Engineer: The target is an RNA helicase from Gammaproteobacteria, possibly just one domain of it.

Target sequence: MDVKSLAAWMQLELEKQGCLYQDDVVDHAIKSCAEELLRENADGNQVIGRNTLDEFKKLNSETVVWVRPDKYWRFRVPEDEEGRDARG

Starting nanobody: QVQLQESGGGLVQAGGSLRLSCAASGNVDSILITGWYRQAPGKERELVASIDLLDTTDYADSVKGRFTISRDNAKNTVYLQMNSLKPEDTAVYYCAAILPGQGLINIDDESNYNYWGQGTQVTVSS

A model of the two together, with the target as the first chain:
């Protein structure tokens, strides 16, 4: 599994479920023997690497937001602020 | 916009083979899933096979073991290799694509497909 494959999986899972939690992406990467695609954040937790995030953003352009408090992605709604971040 | 163009249909004897091609043009990098549908005279359109960005495939039970879907990313083309053809495979075959932004997609739901080709006729004689 490489960066582009993980990003494709993220987009497909988001389309199937309507939302995608980062913890589920991390679990998938571990189960696929692709821990090199993960990094450790400042709190010592595993998160997805920046290269994978960049590829994922190419697949969803302006249609997906990151919900920072709950650490998941979902499709944008009209109430969302501009940009890729949302409060919930 | 995505445009899909089917080719490779025709007349073939039972037991024979055909390969259908679905060439995509336009915003092809956005295609998540490509599916082949078919519609026989007097019947509902049905999903035959699908392939996603990860090369995960799905097949209708009636074609498993006989049909193979594949993708050539360099040519932006999806193929349907049809072997051991039977008269009941006679139908118009349609290529269709699902793009991002649907949410809760179902490959068997025709309304989930954003773009459709014009169809290509396959006729299997006994």
């Amino acid at each position: 599994m490489d960066v582009k494959s993980l990003a494709a999986w993220m987009q497909l899972e988001l389309e199937k479920q309507g939302c995608l939690y980062q913890d589920d992406v991390v679990d998938h990467a571990i189960k696929s023997c692709a821990e090199e695609l993960l990094r450790e954040n400042a709190d010592g937790n595993q998160v997805i690497g920046r290269n994978t995030l960049d590829e994922f953003k190419k697949l969803n352009s302006e249609t997906v937001v990151w919900v920072r408090p709950d650490k998941y992605w979902r499709f944008r709604v009209p109430e969302d602020e501009e940009g890729r971040d949302a409060r919930g | 916009q995505v445009q899909l163009q089917e080719s490779g249909g025709g007349l073939v004897q039972a037991g024979g083979s055909l390969r259908l091609s679905c060439a995509a043009s336009g915003n092809v990098d956005s295609i998540l899933i490509t599916g082949w549908y078919r519609q026989a005279p007097g019947k509902e359109r049905e999903l035959v096979a699908s392939i996603d960005l990860l090369d995960t495939t799905d097949y209708a039970d009636s074609v498993k073991g006989r049909f193979t879907i594949s993708r050539d990313n360099a040519k932006n083309t999806v193929y349907l290799q049809m072997n051991s053809l039977k008269p009941e495979d006679t139908a118009v075959y349609y290529c269709a694509a699902i793009l991002p932004g649907q949410g809760l997609i179902n490959i068997d739901d025709e309304s989930n497909y954003n773009y459709w080709g014009q169809g290509t006729q396959v006729t299997v004689s006994s």

Analyst: All structures and outcomes here are computed, with no measured affinities behind them.

Engineer: Numbering sequentially along each chain, the first mutant is I105L, in the nanobody's CDR3. What does it do?

Analyst: Ile105 rests against the target's Glu15, and their backbones share a hydrogen bond. With leucine, the modelled interface improves. Leu105 keeps both interactions and reaches the target's Lys16, although the binder's Leu104 leaves Gln17. Leucine branches farther from the backbone, which may suit this helical surface. This mutant becomes the reference.

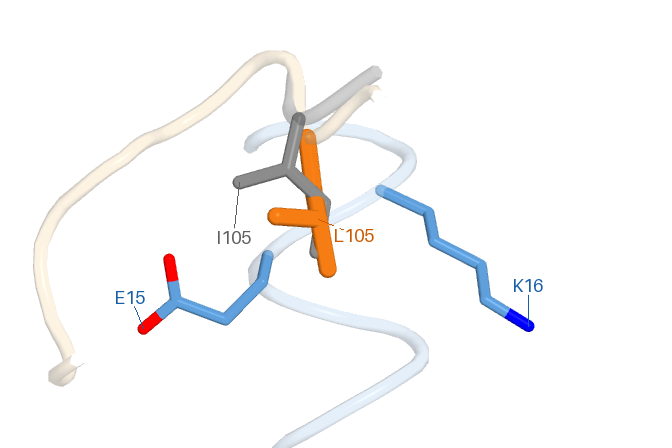
I105L beside Glu15 and Lys16, with the old side chain gray, the new one orange and target residues blue. In every panel, a dashed line is a polar contact in that particular model; some don't hold up in repeat predictions, and the text doesn't count them.

Engineer: What about I33R+G103A?

Analyst: In the reference, CDR1's Ile33 touches the target's Leu12, and the Gly103 backbone hydrogen-bonds to Glu15. Predicted binding is reduced. Arg33 finds no stable partner, Ala103 only grazes Glu15 and Phe75, and Leu105 loses Lys16. Either the lost hydrophobic contact or the lost bond could be responsible.

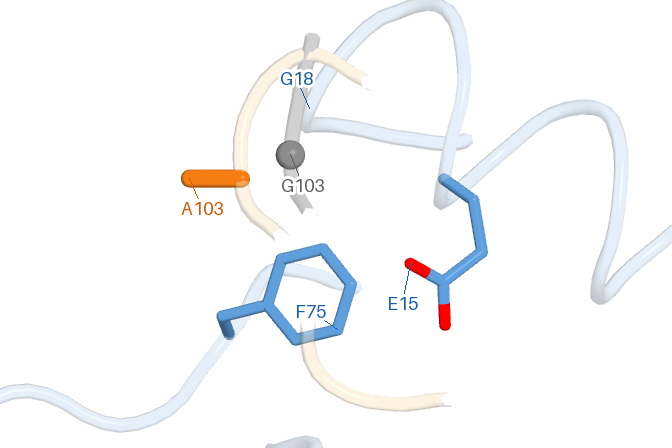
G103A with the target's Glu15, Gly18 and Phe75.

Engineer: And removing a side chain with L104G?

Analyst: Leu104 makes a backbone-to-backbone hydrogen bond with the target's Glu15. Predicted binding is essentially unchanged. Glycine makes the same bond, so the leucine side chain seems dispensable. The reference keeps Leu104.

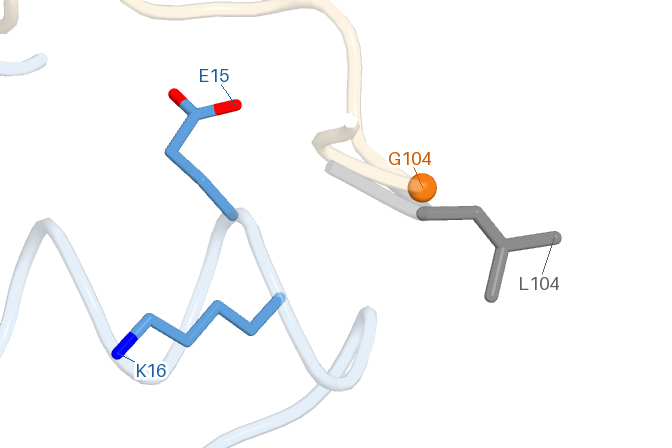
L104G near the target's Glu15 and Lys16.

Engineer: How does L105W compare?

Analyst: Leu105 lies against the target's Glu15 and Lys16. The modelled interaction gets weaker. Trp105 still touches and hydrogen-bonds to Glu15, but loses Lys16 and the backbone pairing. The binder's Leu104 gains Gln17 and Gly18, while Ile33 loses Leu12 and Gln102 its bond to Glu15. The bulky ring probably displaces the loop.

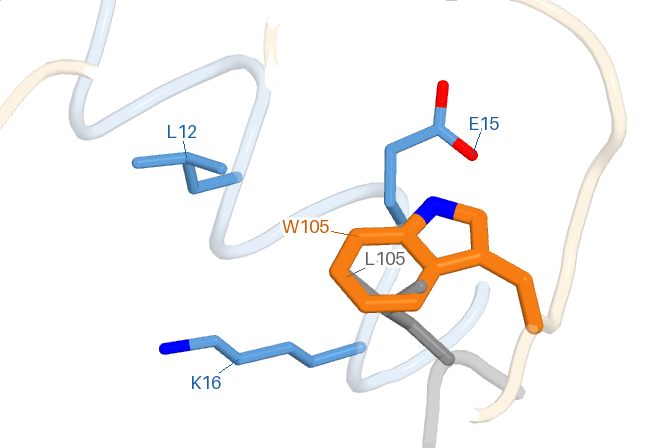
L105W with the target's Leu12, Glu15 and Lys16.

Engineer: What happens with G101P+L104F?

Analyst: Both Gly101 and Leu104 bind the target's Glu15 through their backbones. The pair is predicted to impair binding. Phe104 retains its bond, but Pro101 merely brushes Glu15 and Phe75, and the binder's Leu32 and Ile33 lose Gln11 and Leu12, respectively. Proline has no amide hydrogen to donate, a plausible cause, though the replacements aren't separated.

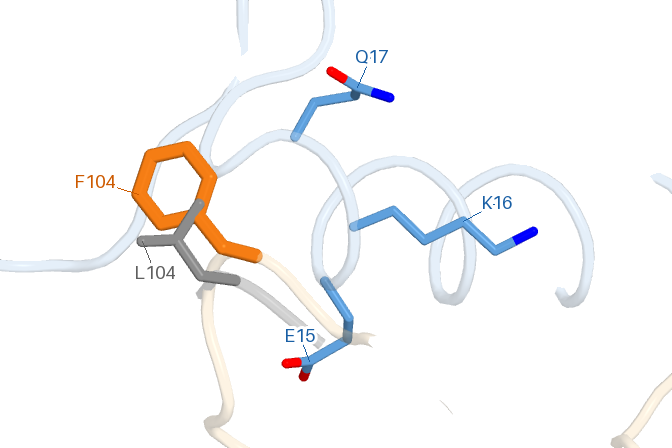
L104F beside the target's Glu15, Lys16 and Gln17.

Engineer: Moving to CDR1 and CDR2, what about D29N+L54V?

Analyst: Asp29 hardly reaches the target's Leu59, whereas Leu54 nestles against Ser5, Ala8, Trp9 and Leu12. Predicted affinity is lower. Asn29 remains peripheral, and Val54 holds only Leu12. Valine is probably too short to cover this largely hydrophobic patch, though Asn29 may also contribute.

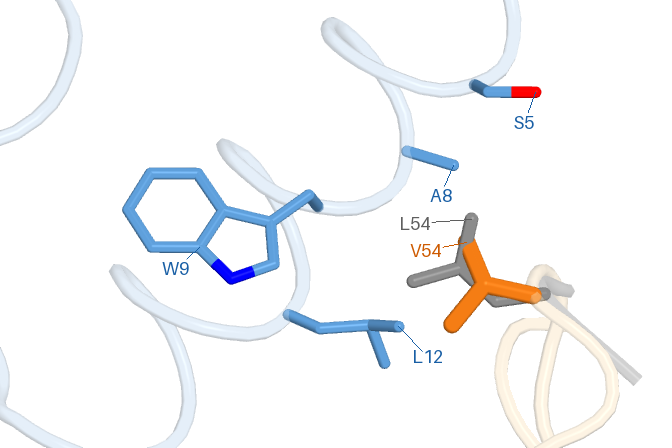
L54V facing the target's Ser5, Ala8, Trp9 and Leu12.

Engineer: And P100L+L104G?

Analyst: Pro100, in CDR3, only skims the target's Gln11, Glu15 and Leu59, and Leu104 has its backbone bond to Glu15. The modelled interface improves greatly. Leu100 settles against Gln11, and Gly104 keeps the bond. The binder's Leu32 shifts from Gln11 to Leu12, which Ile33 releases. Since L104G alone was neutral, Leu100 probably drives the gain by filling space that proline couldn't reach. This is the new reference.

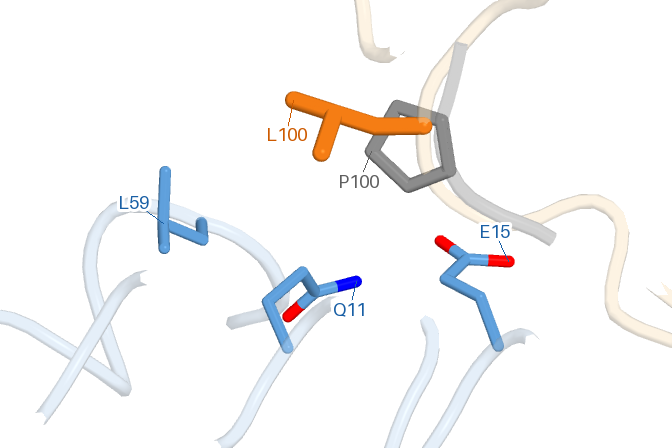
P100L with the target's Gln11, Glu15 and Leu59.

Engineer: What does L32S+D52N+L54P do?

Analyst: Leu32 now touches the target's Leu12 and Glu15, Asp52 touches Leu12, and Leu54 covers the patch around Trp9. Predicted binding is sharply reduced. No reliable docked arrangement emerges, so the new contacts are unknown. Removing both leucines plausibly strips away too much hydrophobic surface.

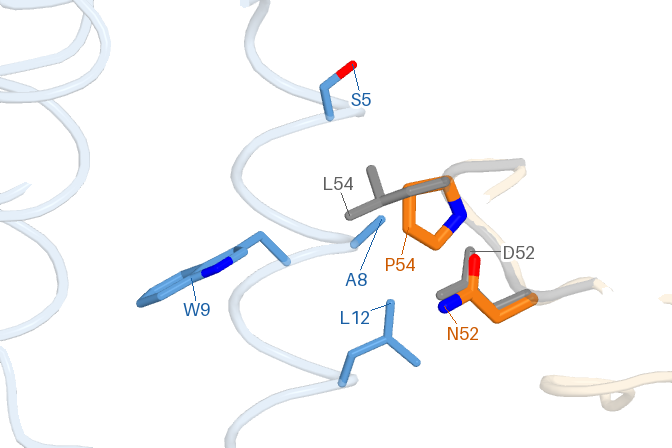
L54P and D52N laid onto the earlier pose, near the target's Ser5, Ala8, Trp9 and Leu12.

Engineer: What about G101T alone?

Analyst: Gly101 offers its backbone to the target's Glu15. The modelled interaction gets much weaker. Thr101 keeps that bond and adds another to Glu15, but the binder's Gly103 loses its own, and Leu32 leaves Leu12. The loop may need glycine's small size or flexibility here more than an extra bond.

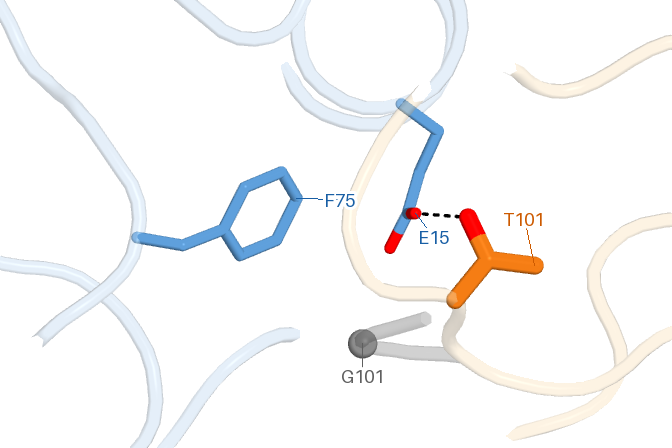
G101T beside the target's Glu15 and Phe75.

Engineer: And D52E, which keeps the charge?

Analyst: Asp52, in CDR2, sits against the target's Leu12. Predicted affinity is far lower. Glu52 touches the same residue, so the contacts don't explain the drop. The longer side chain may simply fit less well.

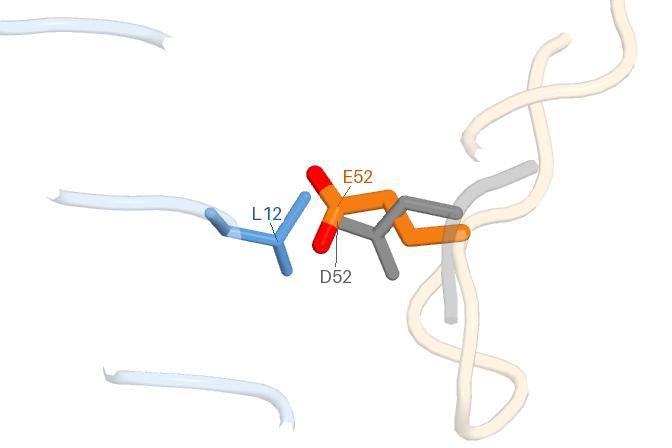
D52E next to the target's Leu12.

Engineer: What if L105I restores the original residue?

Analyst: Leu105 has its backbone bond to the target's Glu15 and leans on Glu15 and Lys16. The modelled interface deteriorates. Isoleucine retains all these contacts here, so reaching Lys16 cannot be the whole story. Leucine wins in both backgrounds, perhaps through a subtler shape preference.

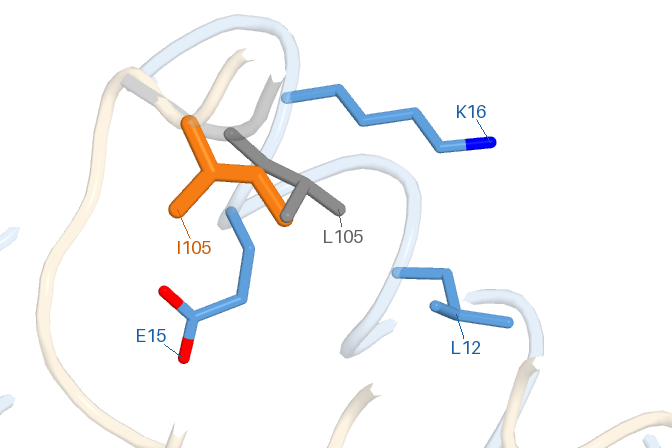
L105I with the target's Leu12, Glu15 and Lys16.

Engineer: How does D55S+L99P+G104N fare?

Analyst: Asp55 in CDR2 and Leu99 in CDR3 have no lasting target contact, while Gly104 pairs with the target's Glu15 backbone. Predicted binding is improved. Ser55 and Pro99 stay off the target and Asn104 keeps the bond, so the contacts offer no explanation. Proline might stiffen the loop, but no single replacement can be credited. All three enter the reference.

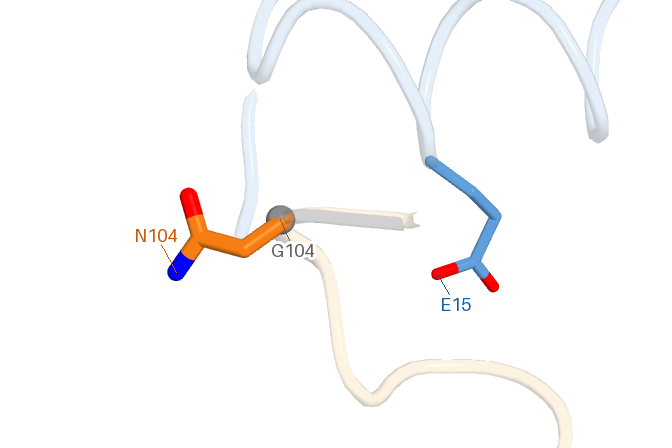
G104N beside the target's Glu15.

Engineer: What about L32W+G101S?

Analyst: Leu32 contacts the target's Leu12 and Glu15, and Gly101 hydrogen-bonds to Glu15. This mutant is predicted to impair binding severely. It has no dependable placement on the target. Both replacements add bulk near Glu15, so crowding is possible, but either could be the cause.

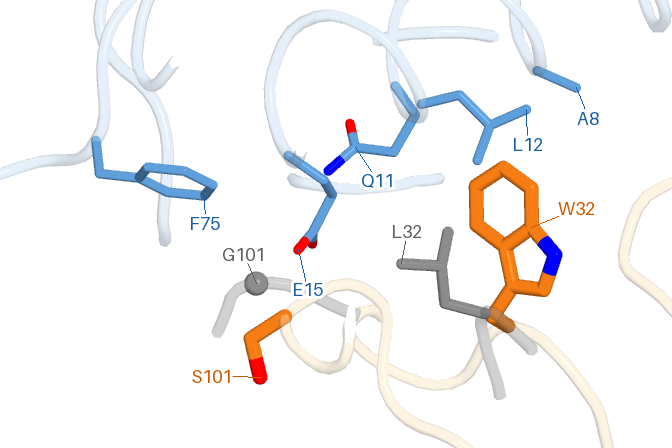
L32W and G101S with the target's Ala8, Gln11, Leu12, Glu15 and Phe75.

Engineer: And L54I+G103V+N104S?

Analyst: Leu54 covers the target's Ser5, Ala8, Trp9 and Leu12, while Gly103 and Asn104 make backbone bonds to Glu15. The modelled interface deteriorates markedly. Ile54 keeps the same partners, but Val103 and Ser104 lose their bonds and only graze the target. That points toward CDR3, perhaps distorted by the branched valine.

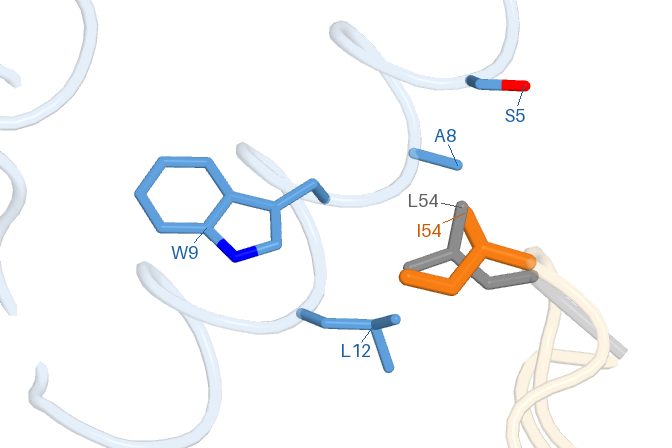
L54I against the target's Ser5, Ala8, Trp9 and Leu12.

Engineer: What comes of G103R+L105M?

Analyst: Gly103 bonds to the target's Glu15, and Leu105 touches Glu15 and Lys16. Predicted affinity is much lower. Met105 preserves leucine's contacts. Arg103 reaches the target's Phe75 and hydrogen-bonds to the Arg76 backbone, but gives up Glu15. That looks like a poor exchange, although methionine may share the blame.

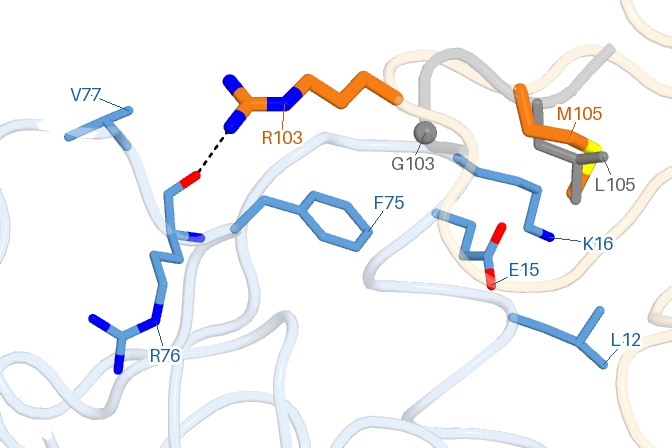
G103R and L105M with the target's Leu12, Glu15, Lys16, Phe75, Arg76 and Val77.

Engineer: What about an aromatic ring in CDR2, with L53F?

Analyst: Leu53 touches just the target's Ala8. The modelled interaction gets far weaker. Phe53 spreads across Ala8, Gln11, Leu12 and Leu59, so broader contact doesn't ensure a better fit. The ring may crowd the binder's Leu100, which also lies against Gln11 and Leu59.

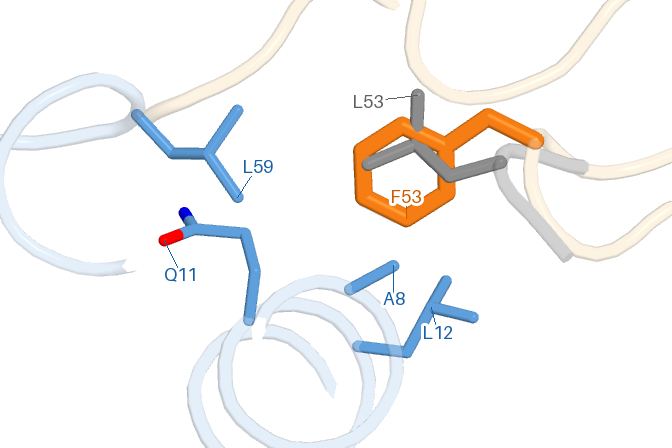
L53F among the target's Ala8, Gln11, Leu12 and Leu59.

Engineer: And D52L+G103S+L105F?

Analyst: Asp52 meets the target's Leu12, Gly103 bonds to Glu15, and Leu105 rests on Glu15 and Lys16. Predicted binding is greatly reduced. The complex can't be modelled with confidence. CDR2 and CDR3 change together, so the damage cannot be traced to one position.

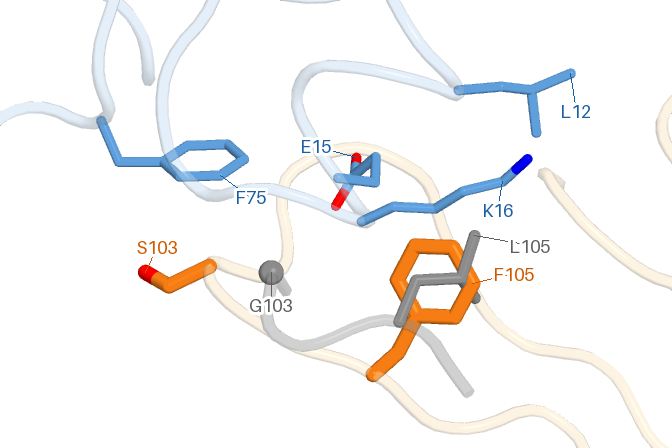
G103S and L105F laid onto the earlier pose, near the target's Leu12, Glu15, Lys16 and Phe75.

Engineer: How about D52E+L53F+L100M?

Analyst: Asp52 touches the target's Leu12, Leu53 touches Ala8, and Leu100 sits against Gln11 and Leu59. The modelled interface deteriorates substantially. Glu52 keeps Leu12, Phe53 meets Ala8 and Leu59, and Met100 makes only glancing contact. D52E and L53F were each very costly alone, so methionine's share is uncertain.

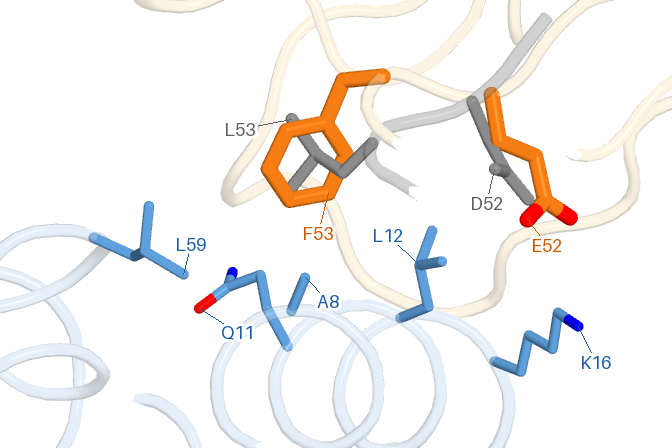
D52E and L53F with the target's Ala8, Gln11, Leu12, Lys16 and Leu59.

Engineer: What does D52Y+G101A+L105F give?

Analyst: Asp52 lies on the target's Leu12, Gly101 and Leu105 both bond to Glu15, and Leu105 also touches Lys16. Predicted affinity falls steeply. No trustworthy binding geometry appears. All three positions gain bulk, and each did poorly when enlarged alone, so crowding is a reasonable guess.

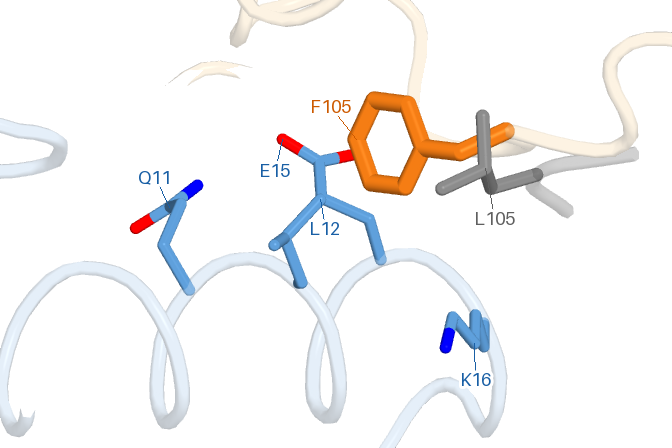
L105F laid onto the earlier pose, near the target's Gln11, Leu12, Glu15 and Lys16.

Engineer: Which design comes out best overall?

Analyst: The one carrying D55S+L99P+P100L+L104N+I105L relative to the start. Its predicted binding is greatly improved, and its interface is modelled with confidence.

Final sequence: QVQLQESGGGLVQAGGSLRLSCAASGNVDSILITGWYRQAPGKERELVASIDLLSTTDYADSVKGRFTISRDNAKNTVYLQMNSLKPEDTAVYYCAAIPLGQGNLNIDDESNYNYWGQGTQVTVSS

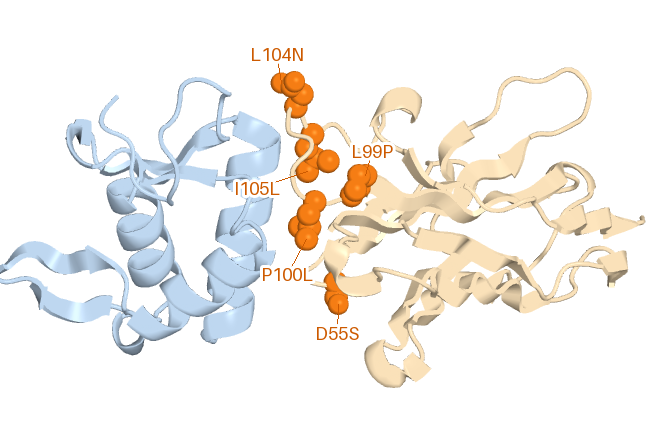
The whole final complex, with the target pale blue, the binder pale orange and side chains that differ from the start as orange spheres.

Engineer: So what does this target want from a binder?

Analyst: The predictions favor a close fit along the target's helical surface from Ser5 to Lys16. Glu15 is the polar anchor, held by the binder's backbone at positions 101 through 105. Glycine is preferred at 101 and apparently at 103, though 103 never changed alone. Position 104 keeps its bond with leucine, glycine or asparagine.

Around that anchor, the models favor leucines on the binder: Leu105 against Glu15 and Lys16, Leu100 against Gln11 and Leu59, and Leu53 against Ala8. Leu54 over the Trp9 patch and Leu32 against Leu12 and Glu15 also look worth keeping, on evidence from combined replacements. Position 52 prefers the short aspartate, even over glutamate.

The predictions argue against large aromatics at 53 and 105, a shorter side chain at 54, and any new contact that costs a backbone hydrogen bond to the target's Glu15.